# A nanobody against a Flavobacteriales DUF493 protein

The last residue of the target chain, a leucine, lies right in the binding site, where all three CDRs of the starting nanobody reach it. The target is a DUF493 domain-containing protein from a Flavobacteriales bacterium, and the site extends from its C-terminal segment onto helices and strands. All structures and binding effects here come from computation, not experiment.

Target: MDKYKGLKEKLSKQEFPCKYMFKFIITQAKLVELNPYFKDAQIKTKPSSKGTYISFTAVVIAVSADEIIERYKSLSHIEGLISL

Starting nanobody: QVQLVESGGGLVQAGDSLRLSCAASGLTLSGYAVGWFRQAPGREREFVASIDPDDIAFYGTDSVKGRFAISRDNAKNTMYLQMNSLKPEDTAVYYCAAFVDLDGDDLLRYWGQGTQVTVSS

This is the structural model for those sequences.
Amino acid sequence: MDKYKGLKEKLSKQEFPCKYMFKFIITQAKLVELNPYFKDAQIKTKPSSKGTYISFTAVVIAVSADEIIERYKSLSHIEGLISL
Amino acid sequence: QVQLVESGGGLVQAGDSLRLSCAASGLTLSGYAVGWFRQAPGREREFVASIDPDDIAFYGTDSVKGRFAISRDNAKNTMYLQMNSLKPEDTAVYYCAAFVDLDGDDLLRYWGQGTQVTVSS
Repeated sequence: MDKYKGLKEKLSKQEFPCKYMFKFIITQAKLVELNPYFKDAQIKTKPSSKGTYISFTAVVIAVSADEIIERYKSLSHIEGLISL
Repeated sequence: QVQLVESGGGLVQAGDSLRLSCAASGLTLSGYAVGWFRQAPGREREFVASIDPDDIAFYGTDSVKGRFAISRDNAKNTMYLQMNSLKPEDTAVYYCAAFVDLDGDDLLRYWGQGTQVTVSS
């Protein structure tokens, strides 16, 4: 079963190139692992009110639905990543 | 008023499977990232799995990945955690949660009351 089916359906209606927002909740320790995947993006981080988590936002210019999906696949090995 | 109510916990043997359910009211799950956490006695609450509005799932550790599967049924406004090949170390209270990001305010806003899973050897 294709776990990206819902995202693929959403993106099939999108014209490209487009801005796409990746949004994650992570621990501070995971920030170093995440940054290399978004070197070409506008990145914003904001700690949670308790300081345990960071809201990580990266806006990229995506040229295709496949680019977005492959980025999610490349992140799938990172433990403790919560996608929003 | 938002409520998340877990069910499906219980006492099982090592190697067994369980499916946890999290029924939501006052909140439409399809619009949120939602997930599962667990807490064993004397340990910190641990992230288990999450699923976002586009059904993209992430898992907390390698020991969970491959054995547990998170899913959602939007028609029933319910999230599930399928737990296979259960081990005694999976013994914990399991909580469902909905993640809200209101411009950097509280990122983990809604929690259920928890359901106990006990795996005996």

Numbering is sequential along each chain and follows no antibody scheme. In the nanobody's CDR2, D52 hydrogen-bonds to target S83, D54 pairs with target K10, and I56 and F58 meet mostly hydrophobic side chains. CDR3 lies over target K23, I25 and Y53, while framework F47 rests on target G80 and I82. Each design is made from, and compared with, the best so far: the baseline.

## 1. S50N/D101L

S50 in CDR2 touches target I82. D101 in CDR3 forms a salt bridge with target K23 and a hydrogen bond with target S55. Mutating both is predicted to be tolerated, with no real gain, so the starting design remains the baseline.

N50 adds a hydrogen bond to the target backbone at S83, and L101 keeps only the packing against K23. Binder D105 and D106 find salt bridges with target K44 and K46, which may offset the one lost.

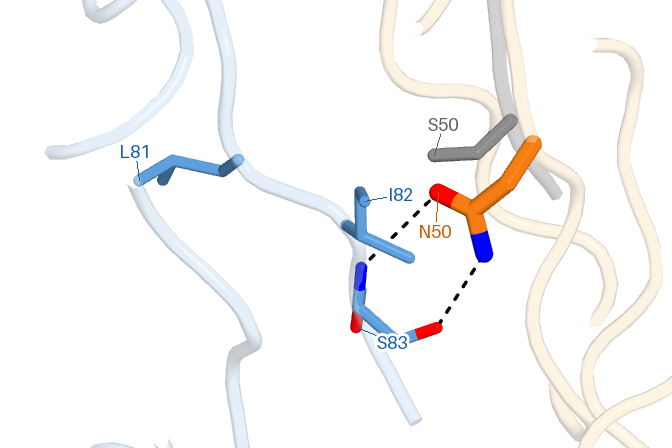
S50N beside target L81, I82 and S83, with the old side chain in gray, the new one in orange and target residues in blue. Each close-up shows one of several predicted models, with close polar atoms joined by dashes; only those that persist from model to model count as bonds in the text.

## 2. A57I/L108V

A57 in CDR2 has no stable contact with the target, while L108 in CDR3 leans on target Y53. The predicted effect is strongly positive, and both mutations enter the baseline.

Neither new side chain holds a contact with the target. The gains lie elsewhere: binder D54 forms a main-chain hydrogen bond with target L7, and binder I56 and D101 reach target S83 and L84, respectively. Perhaps the β-branched residues settle their loops, but the contacts do not reveal which mutation matters.

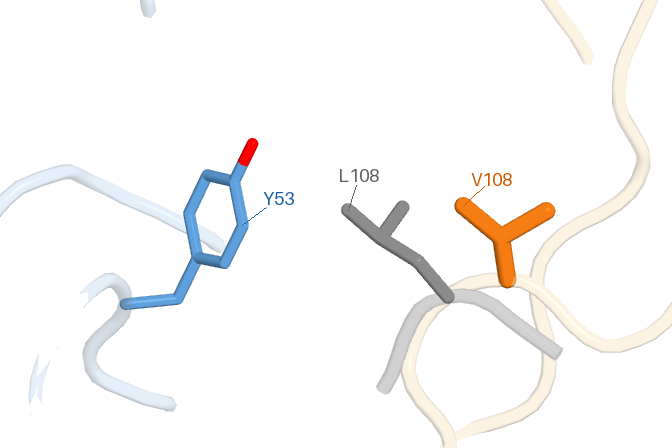
L108V shown with target Y53.

## 3. G31P/D54F

G31 in CDR1 makes no lasting contact. D54 lies against target L7, bonds to its backbone and pairs with target K10. This design is predicted to be damaging and is set aside.

P31 stays off the target. F54 touches L7 and K10 without either polar interaction, and binder D101 loses its salt bridge to target K23. The missing charge pairs are a plausible cause, although proline may also strain CDR1.

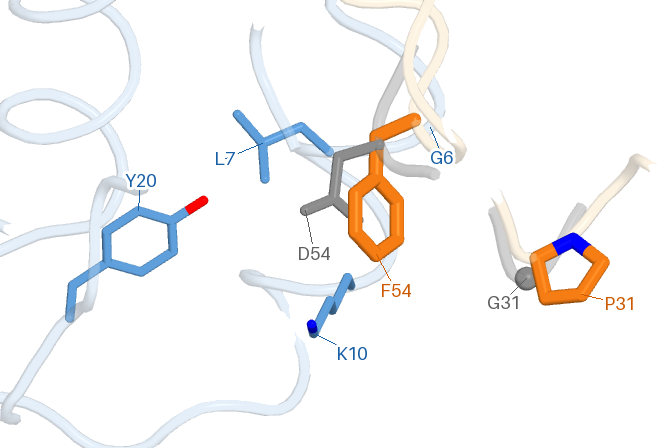
D54F and G31P, with target G6, L7, K10 and Y20.

## 4. D54F/D105G

The partner of target K10 again becomes phenylalanine, this time with a mutation at D105, a CDR3 residue that hydrogen-bonds to target S49. The predicted effect is strongly negative.

F54 keeps the main-chain bond to target L7 but cannot form the salt bridge, and G105 only grazes target K46. Removing polar anchors from two loops at once probably explains the size of the loss.

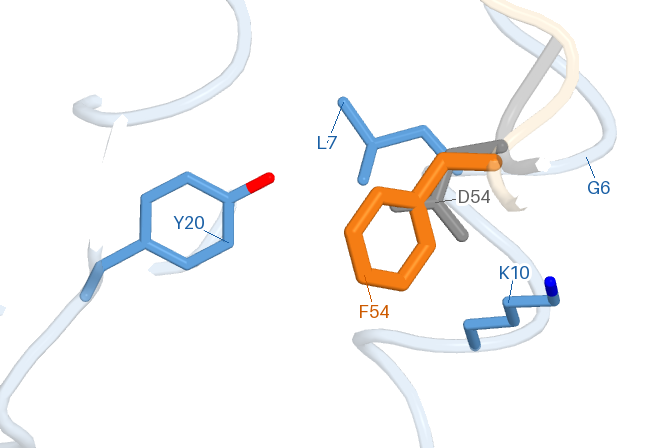
D54F near target G6, L7, K10 and Y20.

## 5. F58R/L107Y

F58 sits among target F24, L75, L81 and S83, and L107 in CDR3 covers target I25 and Y53. Changing the pair is predicted to be severely damaging.

The nanobody can no longer be placed reliably, so there are no new contacts to read. Arginine would bring a charge into a largely nonpolar pocket, a likely penalty, though the bulkier tyrosine may contribute.

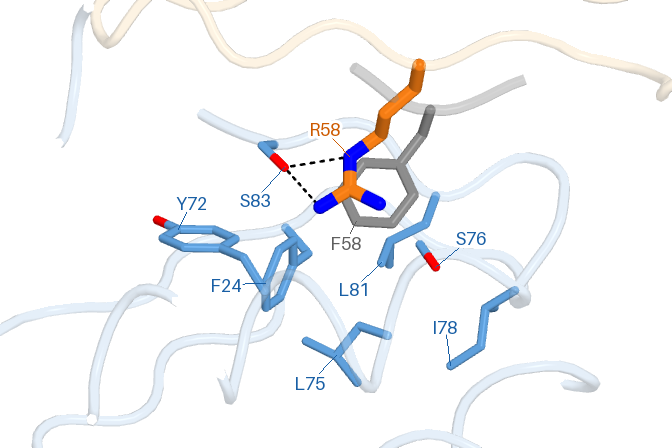
F58R among target F24, L75, L81 and S83.

## 6. D52E/G104K

D52 hydrogen-bonds to target S83 and touches the terminal L84, while G104 in CDR3 just brushes target S48. The predicted effect is strongly negative.

No dependable binding mode emerges. Glutamate keeps the charge but may be too long for the bond to S83, and lysine may restrict a turn that glycine allows.

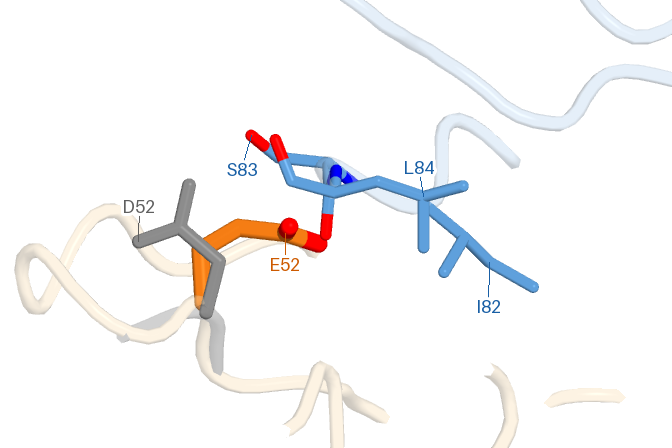
D52E overlaid on the baseline pose, with target I82, S83 and L84.

## 7. D101W/G104I

In the baseline, D101 pairs with target K23 and touches L84, and G104 is at the fringe of target S48. These two hydrophobic replacements are predicted to be damaging.

W101 lies against K23 without a salt bridge, I104 finds no stable partner, and binder D54 loses its backbone bond to target L7. Design 1 tolerated losing the same salt bridge, so tryptophan's bulk or the loss of glycine seems the likelier cause.

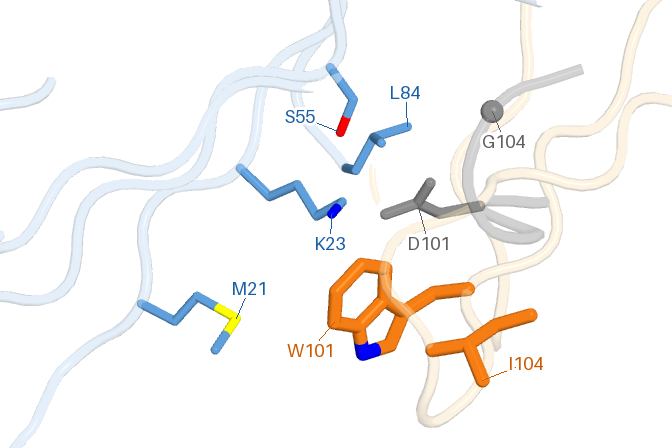
D101W and G104I, with target M21, K23, S55 and L84.

## 8. D54Y/F58Y

Tyrosine replaces both D54, the partner of target K10, and F58, in the pocket around target F24. Here the predicted effect is strongly negative.

The complex is too uncertain to inspect. An added hydroxyl may be hard to bury at position 58, but position 54 loses its charge too, and the two costs cannot be separated.

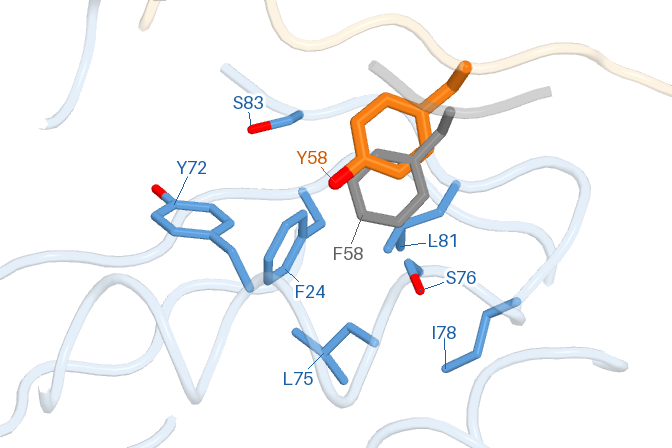
F58Y with target F24, Y72, L75 and L81.

## 9. F58M/D101L

F58 contacts target F24, L75 and L81, and D101 holds target K23. The combination is predicted to be highly damaging.

It yields no trustworthy pose. Suspicion falls on methionine, which lacks the flat, rigid ring, because D101L was tolerated earlier, albeit with a different partner mutation and baseline.

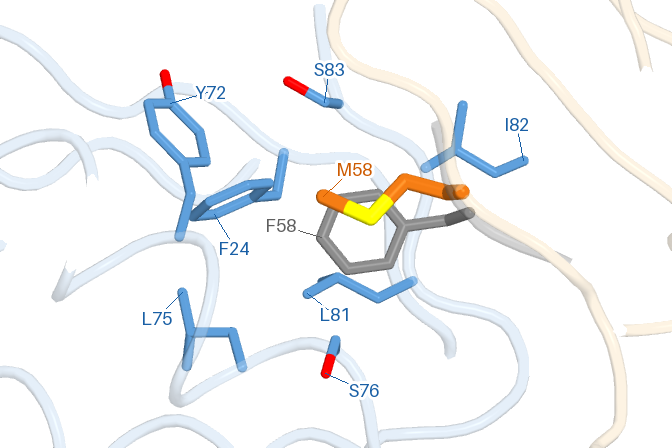
F58M with target F24, L75, L81 and I82.

## 10. D52G/F58L

Both residues touch target S83, D52 through a hydrogen bond and F58 from within its pocket. The predicted effect of mutating them is strongly negative.

The nanobody's position is unresolved. Glycine removes the hydrogen-bonding side chain and leucine fills less space than phenylalanine, so both could loosen the hold on the target's C-terminal segment.

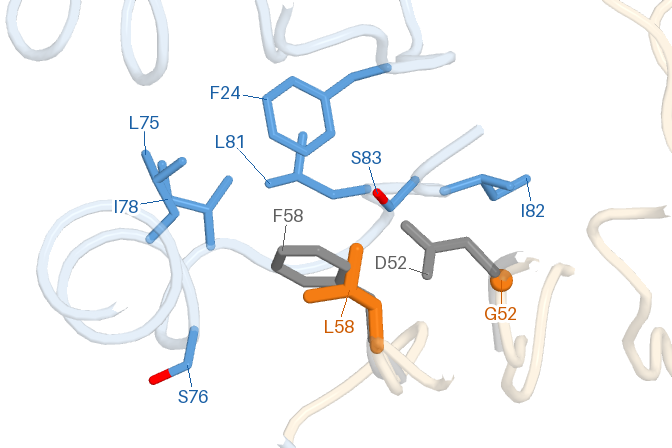
F58L and D52G, with target F24, L81, I82 and S83.

## 11. F58I/D103T

F58 occupies the pocket by target F24 and L75, whereas D103 in CDR3 has no persistent contact in the baseline. This pair is predicted to be severely damaging.

Again there is no reliable complex. Since D103 contributes little directly, the simplest inference is that branched isoleucine fits the pocket poorly, though an effect on CDR3 remains possible.

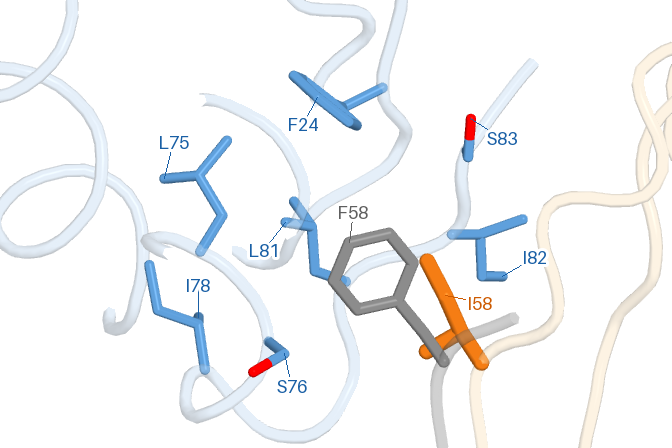
F58I among target F24, L75, I78 and L81.

## 12. S50Q/F58V

S50 now only skims target L81, I82 and S83, next to the pocket that holds F58. The predicted effect is strongly negative.

With no settled pose, the explanation rests on chemistry. Valine would probably leave much of the pocket empty, and glutamine could crowd the neighboring target backbone.

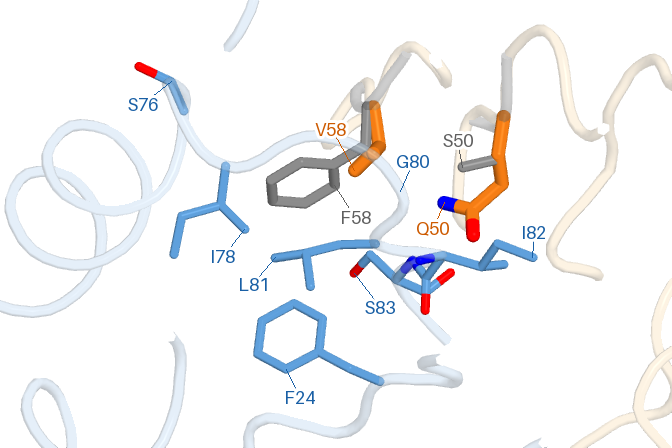
F58V and S50Q overlaid on the baseline pose, with target F24, L81, I82 and S83.

## 13. P53W/L107W

P53 in CDR2 has no regular partner on the target, and L107 rests on target I25 and Y53. Placing tryptophan at both is predicted to be damaging, so design 2 remains the baseline.

W53 reaches target L84, and W107 adds target I82 to the old contacts. However, hydrogen bonds from binder D54 to target L7 and from binder D105 to target S49 disappear. The large rings may gain their packing by displacing the loops.

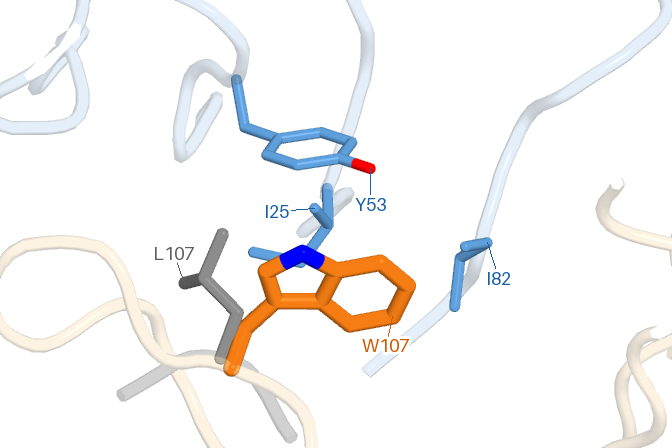
L107W with target I25, Y53 and I82.

## 14. V34L/I56V

V34 in CDR1 makes no stable target contact, while I56 touches target Y4, L7, Y72 and S83. The design is predicted to be advantageous and becomes the baseline, retaining A57I/L108V.

V56 keeps only L7 and Y72, but binder F58 now also reaches target Y72 and S76, and binder G60 regains a main-chain bond with target G80. Trimming a methyl group may let CDR2 seat more closely. L34 remains off the interface, though it could help from within the fold.

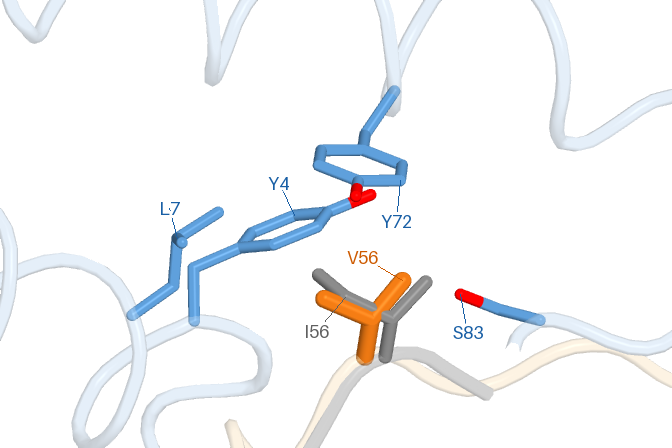
I56V beside target Y4, L7, Y72 and S83.

## 15. D54F/F58M

In the new baseline, D54 still pairs with target K10, and F58 contacts target F24, Y72, L75, S76, L81 and S83. The predicted effect is strongly negative.

M58 stays in the pocket and picks up target I82, but loses the helix residues Y72, L75 and S76. F54 gives up the salt bridge, and binder Y59 loses its backbone bond to target G80. Methionine seems unable to span the pocket as the ring does, though the lost charge may cost as much.

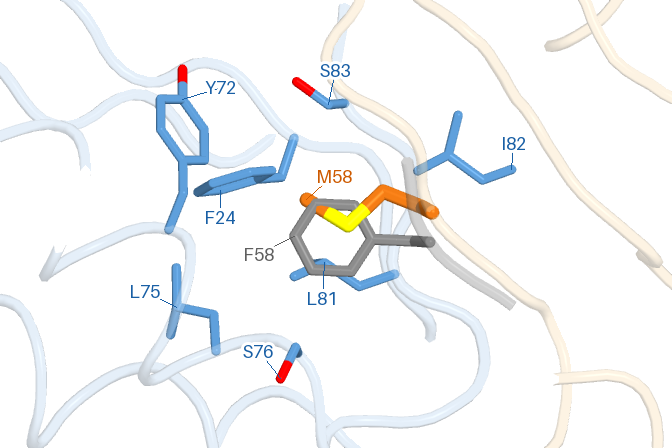
F58M with target F24, Y72, L75, S76 and I82.

## 16. V56E/L107Y

V56 lies against target L7 and Y72, and L107 against target I25 and Y53. Replacing them is predicted to be highly damaging.

No credible placement is found. Glutamate would probably have to shed water to sit against a leucine and an aromatic ring, and tyrosine may fit the other patch poorly.

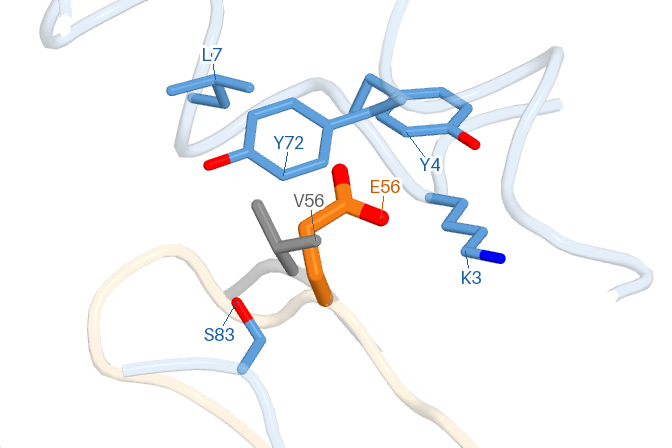
V56E near target K3, Y4, L7 and Y72.

## 17. F58M/D101L

The mutations of design 9 return on the current baseline, where F58 has wider contacts and D101 bonds to both target K23 and S55. The predicted effect is again strongly negative.

The pose is once more undefined, so V34L/I56V apparently cannot compensate for losing the ring and the carboxylate together.

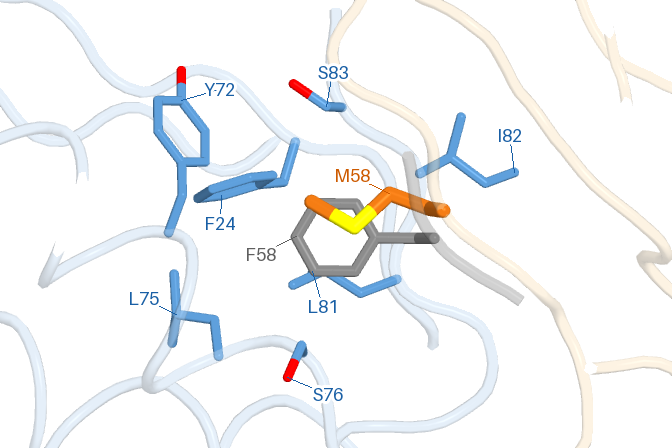
F58M among target F24, Y72, L75 and L81.

## 18. Y59E/L107Y

Y59 in CDR2 makes a main-chain hydrogen bond with target G80, and L107 covers target I25 and Y53. These mutations are predicted to be damaging and are not kept.

The nanobody shifts, leaving E59 in only glancing contact with target E79 and G80, while Y107 trades target Y53 for S55. Binder D54 loses its backbone bond to target L7, and binder V56 leaves target Y72. Repulsion from E79 or the bulk of tyrosine could drive the movement.

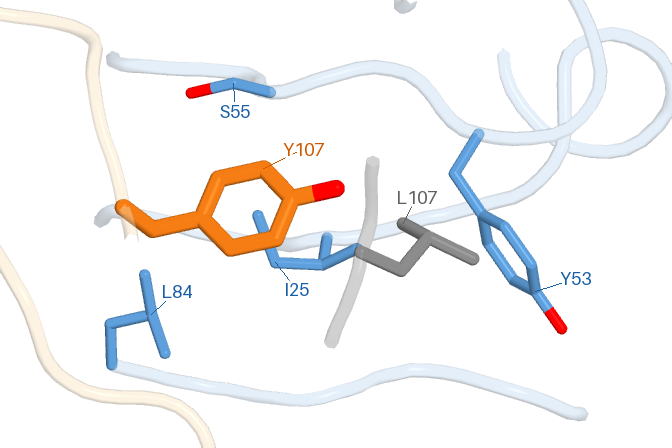
L107Y with target I25, Y53, S55 and L84, the earlier nanobody superimposed on the new pose.

## What this target wants from a binder

The best design overall is design 14, carrying V34L/I56V/A57I/L108V. Its predicted binding is far better than that of the starting nanobody, although confidence in the modelled interface is only moderate.

Final nanobody: QVQLVESGGGLVQAGDSLRLSCAASGLTLSGYALGWFRQAPGREREFVASIDPDDVIFYGTDSVKGRFAISRDNAKNTMYLQMNSLKPEDTAVYYCAAFVDLDGDDLVRYWGQGTQVTVSS

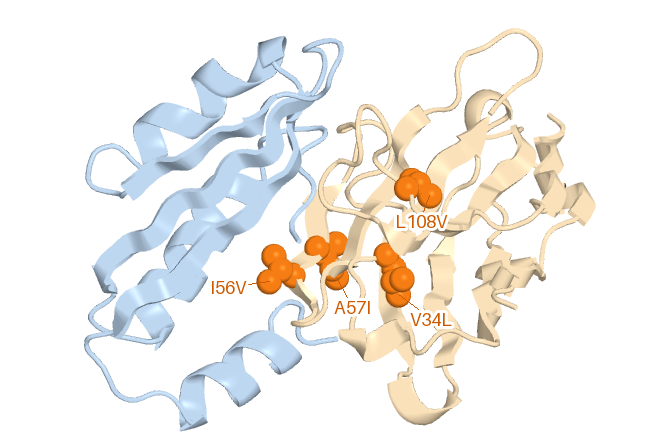
The final complex, with the target in pale blue, the nanobody in pale orange and side chains that differ from the start as orange spheres.

The predictions favor an interface built around CDR2. They point to phenylalanine at binder position 58, in the pocket lined by target F24, Y72, L75 and L81, since every design that replaces it fares far worse. Around it they favor a small hydrophobic residue at 56, aspartate at 54 facing target K10, and aspartate at 52 bonding to target S83. The main chain at 59 and 60 pairs with target G80.

In CDR3, the final model puts L102 and L107 against target I25 and Y53, and D105 against the target loop from S48 to K50. Binder D101 pairs with target K23, although leucine is tolerated there in one setting.

The predictions disfavor aromatic residues at 54 and 107, charges on the hydrophobic patches, and extra bulk that costs hydrogen bonds. Because mutations always come in pairs here, these single-position preferences are inferences. Both predicted gains come from modest aliphatic changes beside or behind the main contacts, with the anchoring side chains left in place.